User: What is the target?

Reply: It is a bacterial fibronectin type-III domain-containing protein, possibly just one domain of it.

User: Here are the sequences, with a 63-residue minibinder as the starting design.

Target: MNRLILTLAMTATMAALFLPNRAAAQVPPPAKRAKHVRIVEAPQVEMSTDHLTIIRWTTNNPGGSDEHYGVVQYGTDPKDLNKTAKSPIRLNQGHAHTTFRVRVDELEPQTTYYYRVATEESGGRRDPLKSPISKFITPGPGERIPASPQRGRGVQPIARQ

Starting binder: MISRRKQDEMLFVRNAVVTDYGSAEVLKNFTKEELKRMAADMNFTFSEEEIEILLEAIQSYKD

This is the structural model for those sequences.
Amino acid sequence: MNRLILTLAMTATMAALFLPNRAAAQVPPPAKRAKHVRIVEAPQVEMSTDHLTIIRWTTNNPGGSDEHYGVVQYGTDPKDLNKTAKSPIRLNQGHAHTTFRVRVDELEPQTTYYYRVATEESGGRRDPLKSPISKFITPGPGERIPASPQRGRGVQPIARQ
Amino acid sequence: MISRRKQDEMLFVRNAVVTDYGSAEVLKNFTKEELKRMAADMNFTFSEEEIEILLEAIQSYKD
């Protein structure tokens, strides 16, 4: 449902000048924490440099506190994921699904990292999600791996500059 | 002026915005408030100058 609503809202923003709040139209927000949180879209590297990686995934809406974190537990040994990265998110309680992006920083180039994902409320209460271990390999020094590059270069100025 | 690392971070946010919002029609009216929210959700911090540059790049997206 939320994916269809988000897709229709993205399409409906063809009339961007009357853009409604997509979440408000269709699904009442969940009032309670979900009994189970499931991966709906598997964790993937969205973009990576030699030192920085963005992990993106989607679950059903965990509910509970609006203020949440995406969590990535990671390390170079798949039997010991001894590092943690968190990125904040405010849940859209009107949506059935939530997409998380977590910044994993201070990585070594040309290095294999193993990771699993989790979500939690801002107070630290973990949602009931169990994800499998995944991996990625950082590129070489100074290199970048865009997951889905758009036309143009990063933040190059345009006519206003 | 803007470091290579910061340029990469800005590209990450631009790519995320384009991925989620998808079209030139939508993006031409993308707001500074929405951009600041996306950056915060990815745990990036940008100066006002960097936000202005990034917003312009997003609003200028072509399909």

Where is the site?

Reply: It spans target strands bearing Met47, Leu52, Ile54, Arg56, Arg101 and Arg103, plus loop residues including Asp105 and Arg144. Every structure and binding effect here is computed, not measured.

User: The first round pairs p.Phe12Tyr with p.Glu56Thr. Binder Phe12 rests on target Met47, Ser48, Thr49, Leu52 and Ile54, while binder Glu56 has no steady contact. Should I expect binding to change?

Reply: Yes, much for the worse in the prediction, and no reliable pose emerges. Tyrosine's hydroxyl may suit that largely hydrophobic patch poorly, but either substitution could be responsible. The starting design remains the current lead.

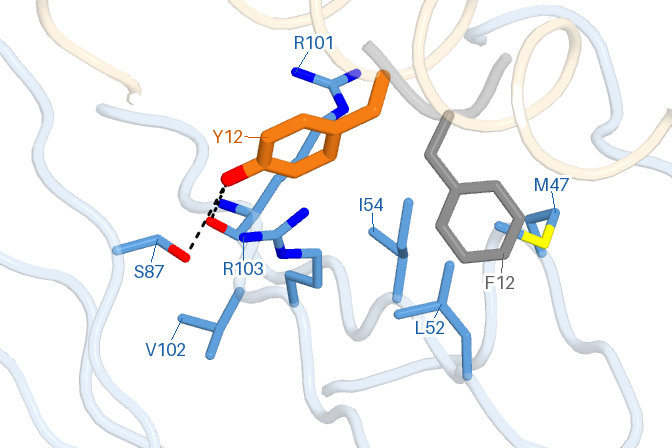
p.Phe12Tyr near target Met47, Leu52 and Ile54, with the old side chain gray, the new one orange and target residues blue. These views use one predicted model apiece and draw its polar contacts as dashes; only those that persist from model to model count as bonds in the text.

User: Binder Phe44, in a loop, lies against target Leu52, Ile54 and Arg103. Say we introduce p.Phe44Trp. Gain, loss or no real change?

Reply: A predicted loss, with the binder's placement uncertain. The larger indole ring may not fit there.

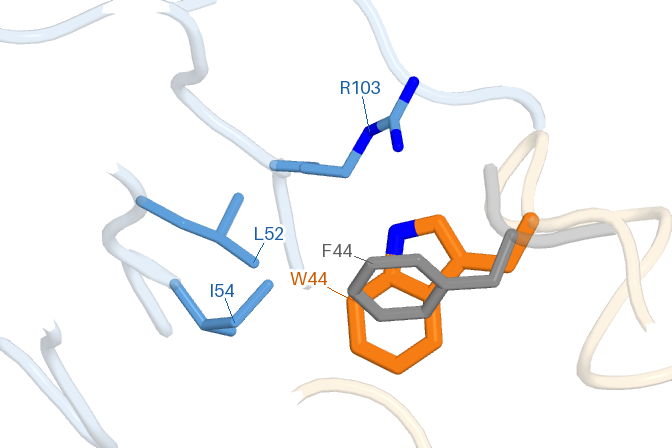
p.Phe44Trp, overlaid on the earlier pose, with target Leu52, Ile54 and Arg103.

User: Binder Glu25, in helix 2, has no lasting target contact. Is binding impaired by p.Glu25Val?

Reply: No, it is predicted to be preserved. The pose shifts, but valine finds no partner either, which probably explains the tie. The current lead stays.

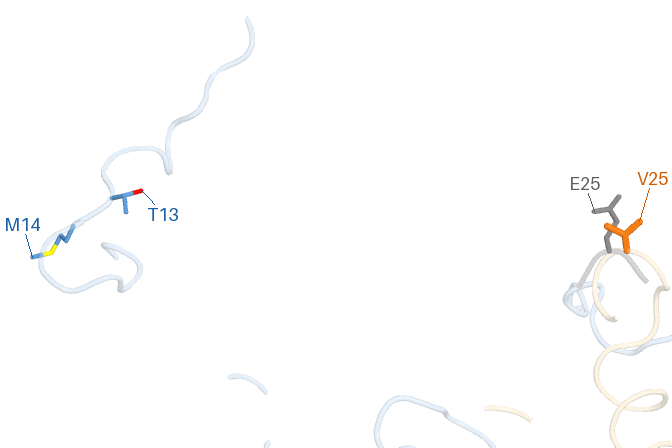
p.Glu25Val with target Thr13 and Met14.

User: Binder Ala16, in helix 1, sits against target Arg101. Is p.Ala16Gly an improvement or a regression?

Reply: A large predicted regression, without a dependable pose. Glycine removes the methyl group that meets the arginine and tends to loosen helices, and either could matter.

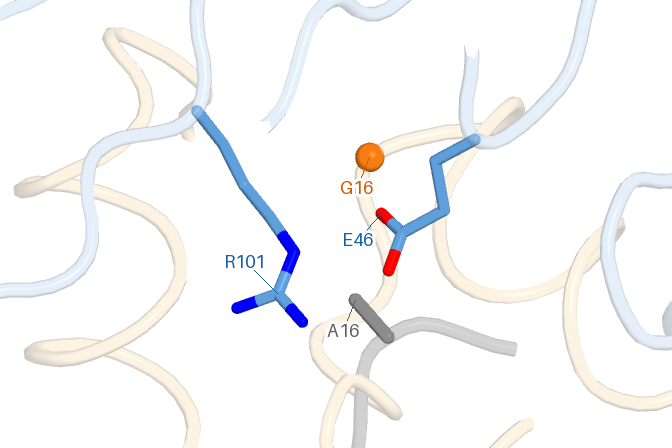
p.Ala16Gly, overlaid on the earlier pose, with target Glu46 and Arg101.

User: The binder's last residue, Asp63, holds no steady contact. After p.Asp63Ile, does binding go down?

Reply: No, predicted binding stays level. Isoleucine also remains free of the target, though the pose moves and binder Arg4 meets target Gly142. The substitution is not kept.

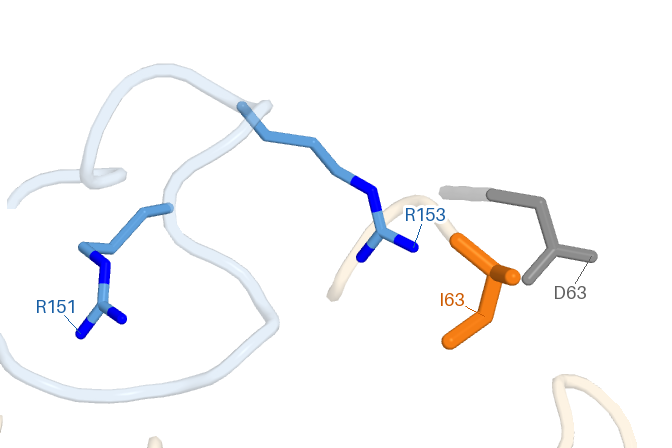
p.Asp63Ile with target Arg151 and Arg153.

User: Binder Arg4 lies near the like-charged target Arg144, and binder Glu9 grazes target Leu52 and Arg103. Does p.Arg4Leu with p.Glu9Ala favor binding or disfavor it?

Reply: The pair is predicted to disfavor it strongly, and the pose is unresolved. Any relief of repulsion may be outweighed by losing an acid near target Arg103, though the two effects cannot be separated.

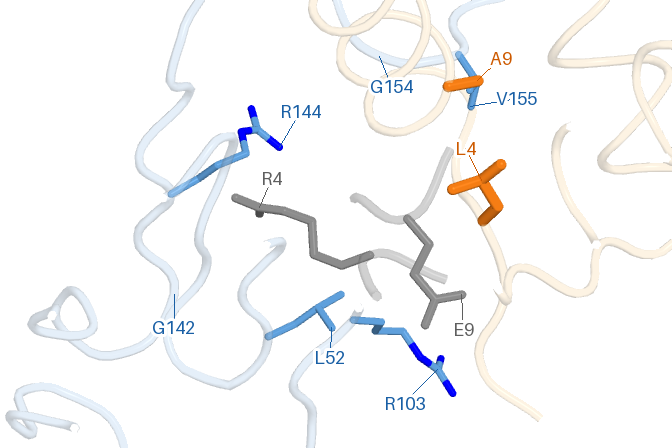
p.Arg4Leu and p.Glu9Ala, overlaid on the earlier pose, with target Leu52, Arg103 and Arg144.

User: Next come p.Ala16Thr, at the contact with target Arg101, and p.Ala40Pro, where the binder brushes target Pro88. Do they leave binding intact?

Reply: No, predicted binding worsens, with no trustworthy pose. Branched threonine could crowd the contact or strain helix 1, and proline could disrupt helix 3.

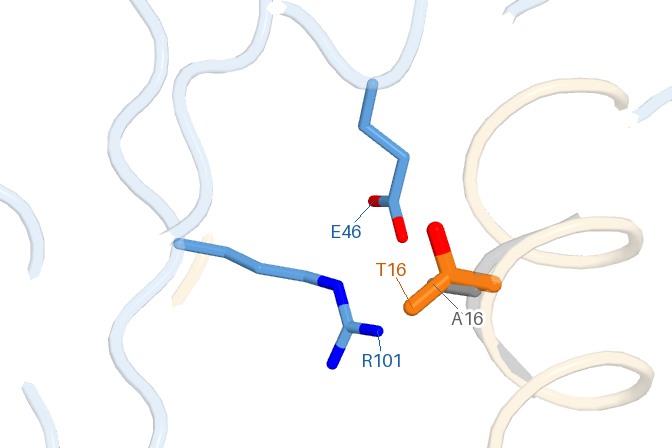
p.Ala16Thr, overlaid on the earlier pose, with target Glu46 and Arg101.

User: Binder Leu11 leans on target Met47 and Arg144, while binder Tyr21 has no regular partner. Gain or loss from p.Leu11Gln with p.Tyr21Glu?

Reply: A computed loss, with the placement unclear. Polar glutamine probably covers the methionine less well than leucine does, but replacing the tyrosine may contribute too.

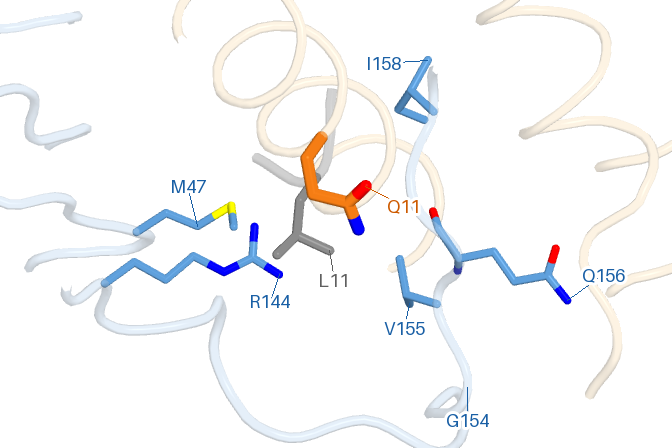
p.Leu11Gln with target Met47 and Arg144.

User: Binder Asp8 forms a salt bridge with target Arg144, and binder Lys62 makes no stable contact. Is binding impaired by p.Asp8Thr with p.Lys62Gln?

Reply: Yes, severely in the prediction, which settles on no pose. Neutral threonine cannot keep the salt bridge, making it the likelier cause, though it is not tested alone.

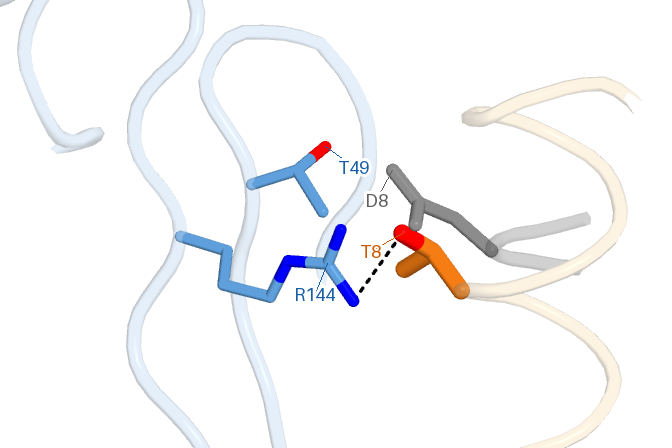
p.Asp8Thr with target Thr49 and Arg144.

User: Neither Met10 nor Arg14 of the binder steadily touches the target. Is p.Met10Tyr with p.Arg14Glu an improvement or a regression?

Reply: A predicted regression, with an uncertain pose. The contacts do not explain it.

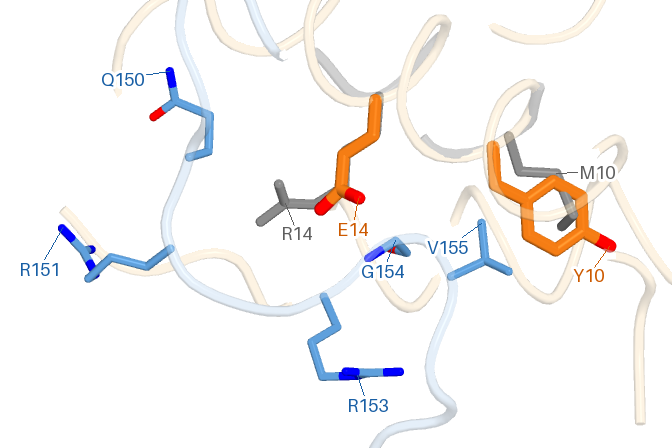
p.Met10Tyr and p.Arg14Glu, overlaid on the earlier pose, with target Arg151, Arg153 and Val155.

User: This round combines p.Ala16Arg, at the contact with target Arg101, and p.Glu56Leu, at a position without a steady partner. Does binding go down?

Reply: Yes, predicted binding falls sharply, and no convincing pose remains. Arginine would bring bulk and like charge against target Arg101. However, both rounds replacing binder Glu56 fare badly, so that substitution may share the blame.

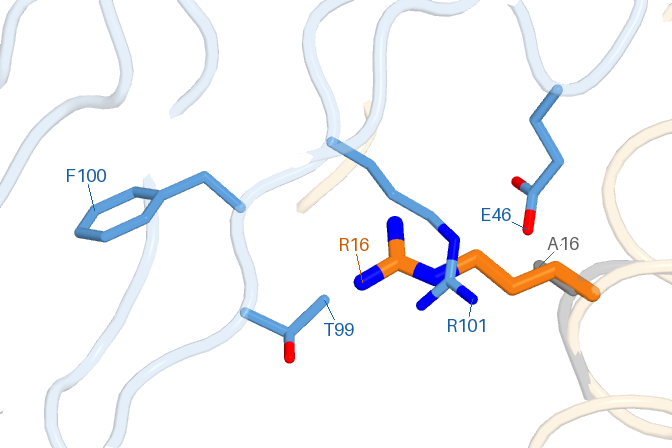
p.Ala16Arg, overlaid on the earlier pose, with target Glu46 and Arg101.

User: Binder Glu9 only skims target Leu52 and Arg103. Does p.Glu9Gln alone favor binding or disfavor it?

Reply: It is predicted to disfavor it, leaving the pose in doubt. Glutamine keeps the size but drops the charge, suggesting that attraction to target Arg103 matters even with little direct contact.

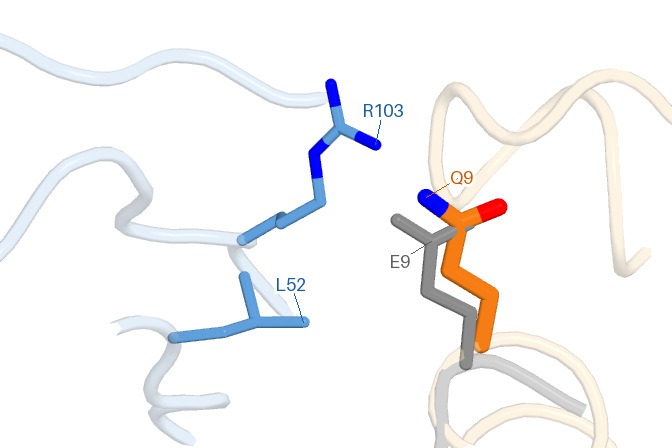
p.Glu9Gln with target Leu52 and Arg103.

User: Binder Ile58, in helix 4, has no persistent target contact. Should I expect p.Ile58Val to change binding?

Reply: Yes, for the better, as predicted, and this variant becomes the current lead. Valine stays clear of the target too, so the contacts offer no explanation.

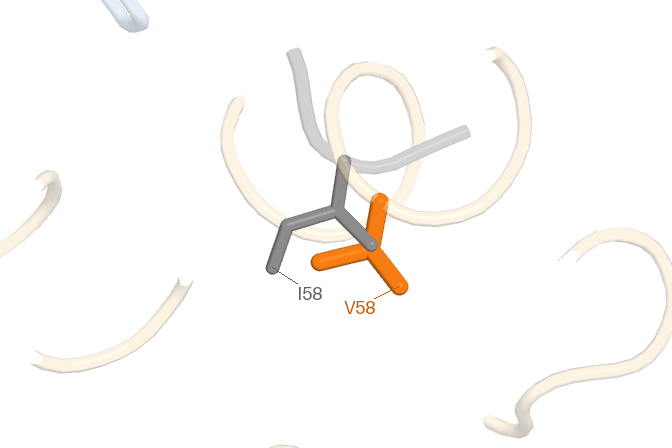
p.Ile58Val, with no target residue close enough to draw.

User: Binder Phe12 covers target Met47, Ser48, Thr49, Leu52 and Ile54. Say we add p.Phe12Met. Gain, loss or no real change?

Reply: A large predicted gain, and it is carried forward. Methionine keeps those partners except Thr49. Its flexible, nonpolar chain probably fits the patch better than a rigid ring.

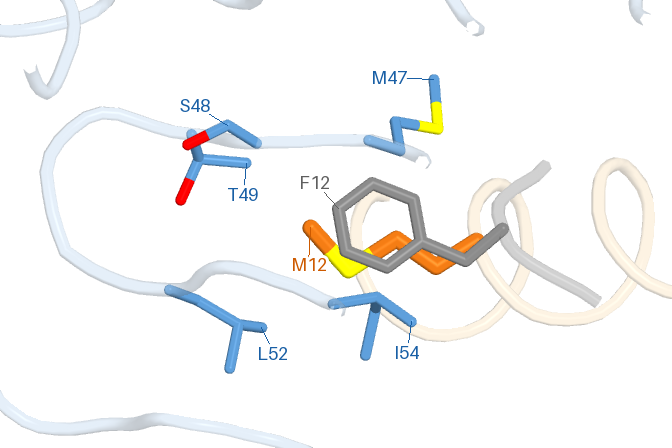
p.Phe12Met with target Met47, Ser48, Thr49, Leu52 and Ile54.

User: Binder Asp41 touches target Ile89, and binder Phe44 rests on target Leu52, Ile54 and Arg103. Is binding impaired by p.Asp41Ser with p.Phe44Met?

Reply: Not at all; it is predicted to be enhanced, and both join the current lead. Ser41 grazes target Ser87, Pro88 and Arg101, while Met44 only brushes the phenylalanine's former partners. Binder Glu9 gains a salt bridge to target Arg103, and binder Leu11 picks up target Arg144 again. Slimmer side chains may let helix 1 settle better, but neither substitution can take the credit alone.

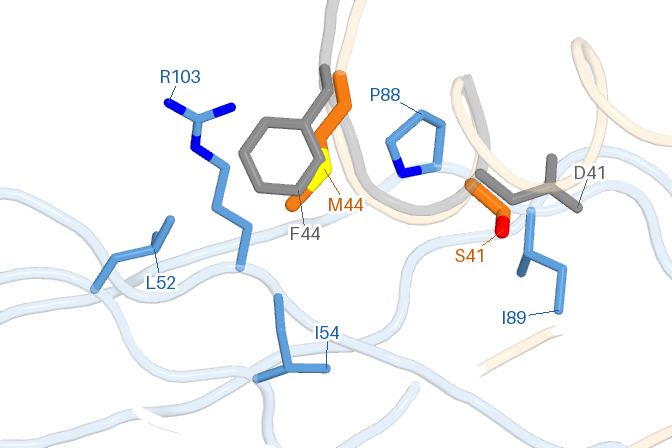
p.Asp41Ser and p.Phe44Met with target Leu52, Ile54, Pro88, Ile89 and Arg103.

User: Binder Gln7 lightly touches target Ile158, and binder Asp8 now meets target Thr49 while pairing with Arg144. Is p.Gln7Leu with p.Asp8Leu an improvement or a regression?

Reply: A large predicted regression, with no reliable pose. As with threonine at position 8, losing the salt bridge is a plausible cause, though again another substitution accompanies it.

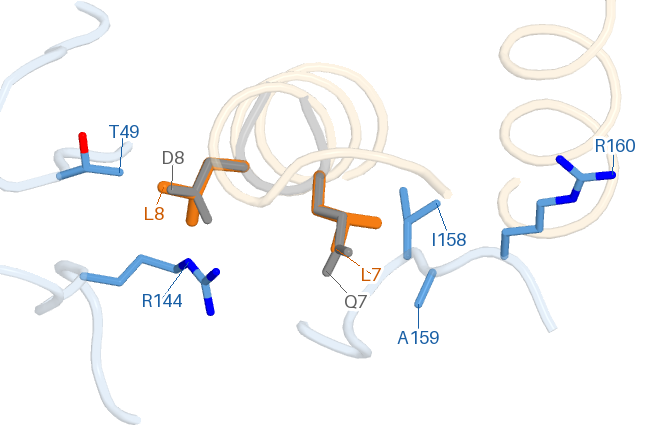
p.Gln7Leu and p.Asp8Leu, overlaid on the earlier pose, with target Thr49, Arg144 and Ile158.

User: Binder Glu49, in helix 4, lacks a steady partner. After p.Glu49Gln, does binding go down?

Reply: No, it stays level in the prediction, and glutamine finds no partner either. The pose shifts, bringing binder Val18 and Tyr21 against target Arg151 and Ile158, respectively, and the backbones of binder Thr19 and target Arg153 into a hydrogen bond. These loop contacts bring no evident benefit, and the current lead stays.

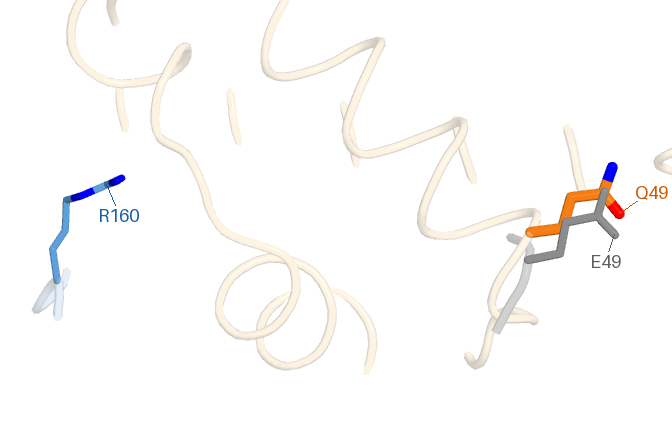
p.Glu49Gln with target Arg160.

User: Binder Ala16 now both rests on target Arg101 and hydrogen-bonds to it through the backbone. Does p.Ala16His favor binding or disfavor it?

Reply: It is predicted to disfavor it strongly. Histidine hydrogen-bonds to target Arg101 and reaches Ile89, but the pose moves. Binder Asp8, Met12 and Thr19 gain contacts with target Met47, Arg101 and Thr99, respectively, while binder Arg4, Asp8 and Leu11 lose theirs with target Gly142, Thr49 and Met47. The ring probably displaces helix 1. Along with the other variants here, this suggests that alanine is about the size that fits.

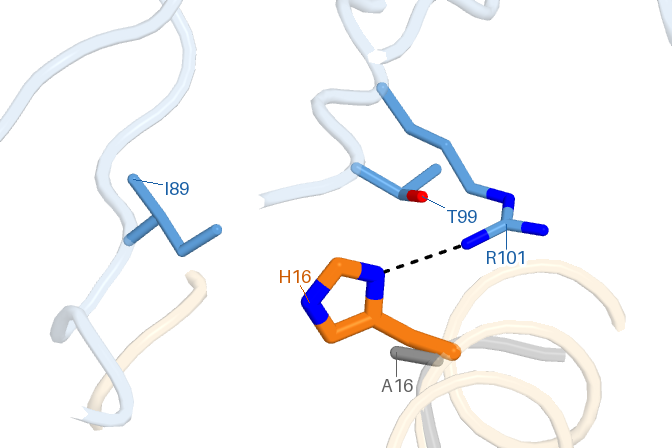
p.Ala16His with target Ile89, Thr99 and Arg101, the old binder overlaid on the new pose.

User: Which design is best overall?

Reply: The one carrying p.Phe12Met, p.Asp41Ser, p.Phe44Met and p.Ile58Val. It is predicted to bind far better than the starting design, with a confidently modelled interface.

Final binder: MISRRKQDEMLMVRNAVVTDYGSAEVLKNFTKEELKRMAASMNMTFSEEEIEILLEAVQSYKD

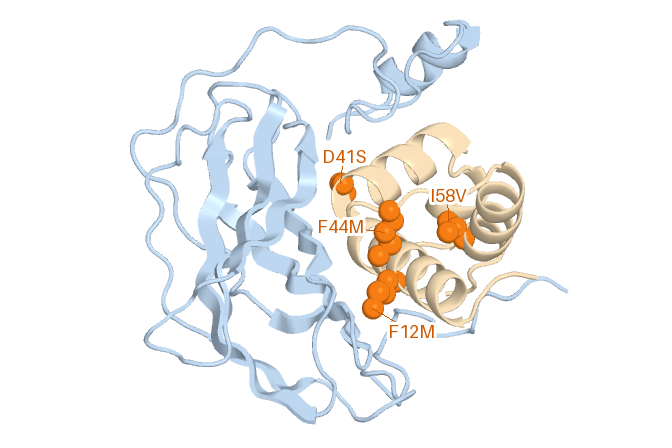
The whole final complex, with the target pale blue, the binder pale orange and side chains that differ from the start as orange spheres.

User: What does this target want from a binder?

Reply: The predictions favor a nonpolar center flanked by acids, mostly on binder helix 1. Flexible Met12 covers target Met47, Leu52 and Ile54, Leu11 lies on target Met47 and Arg144, and small Ala16 fits against target Arg101. Binder Asp8 pairs with target Arg144, and binder Glu9 with target Arg103. Binder Asp20 pairs with target Arg56 and Arg101, while binder Met42 and Asn43 add packing and hydrogen bonds, respectively, though these positions are untested.

The predictions also favor Ser41 with Met44 in the binder, and Val58 for reasons the contacts leave open. They argue against neutralizing Glu9, putting glycine or a larger residue at 16, or placing tryptophan at 44. On the weaker evidence of paired substitutions, they also discourage removing the acid at 8 or adding polarity at 11 or 12.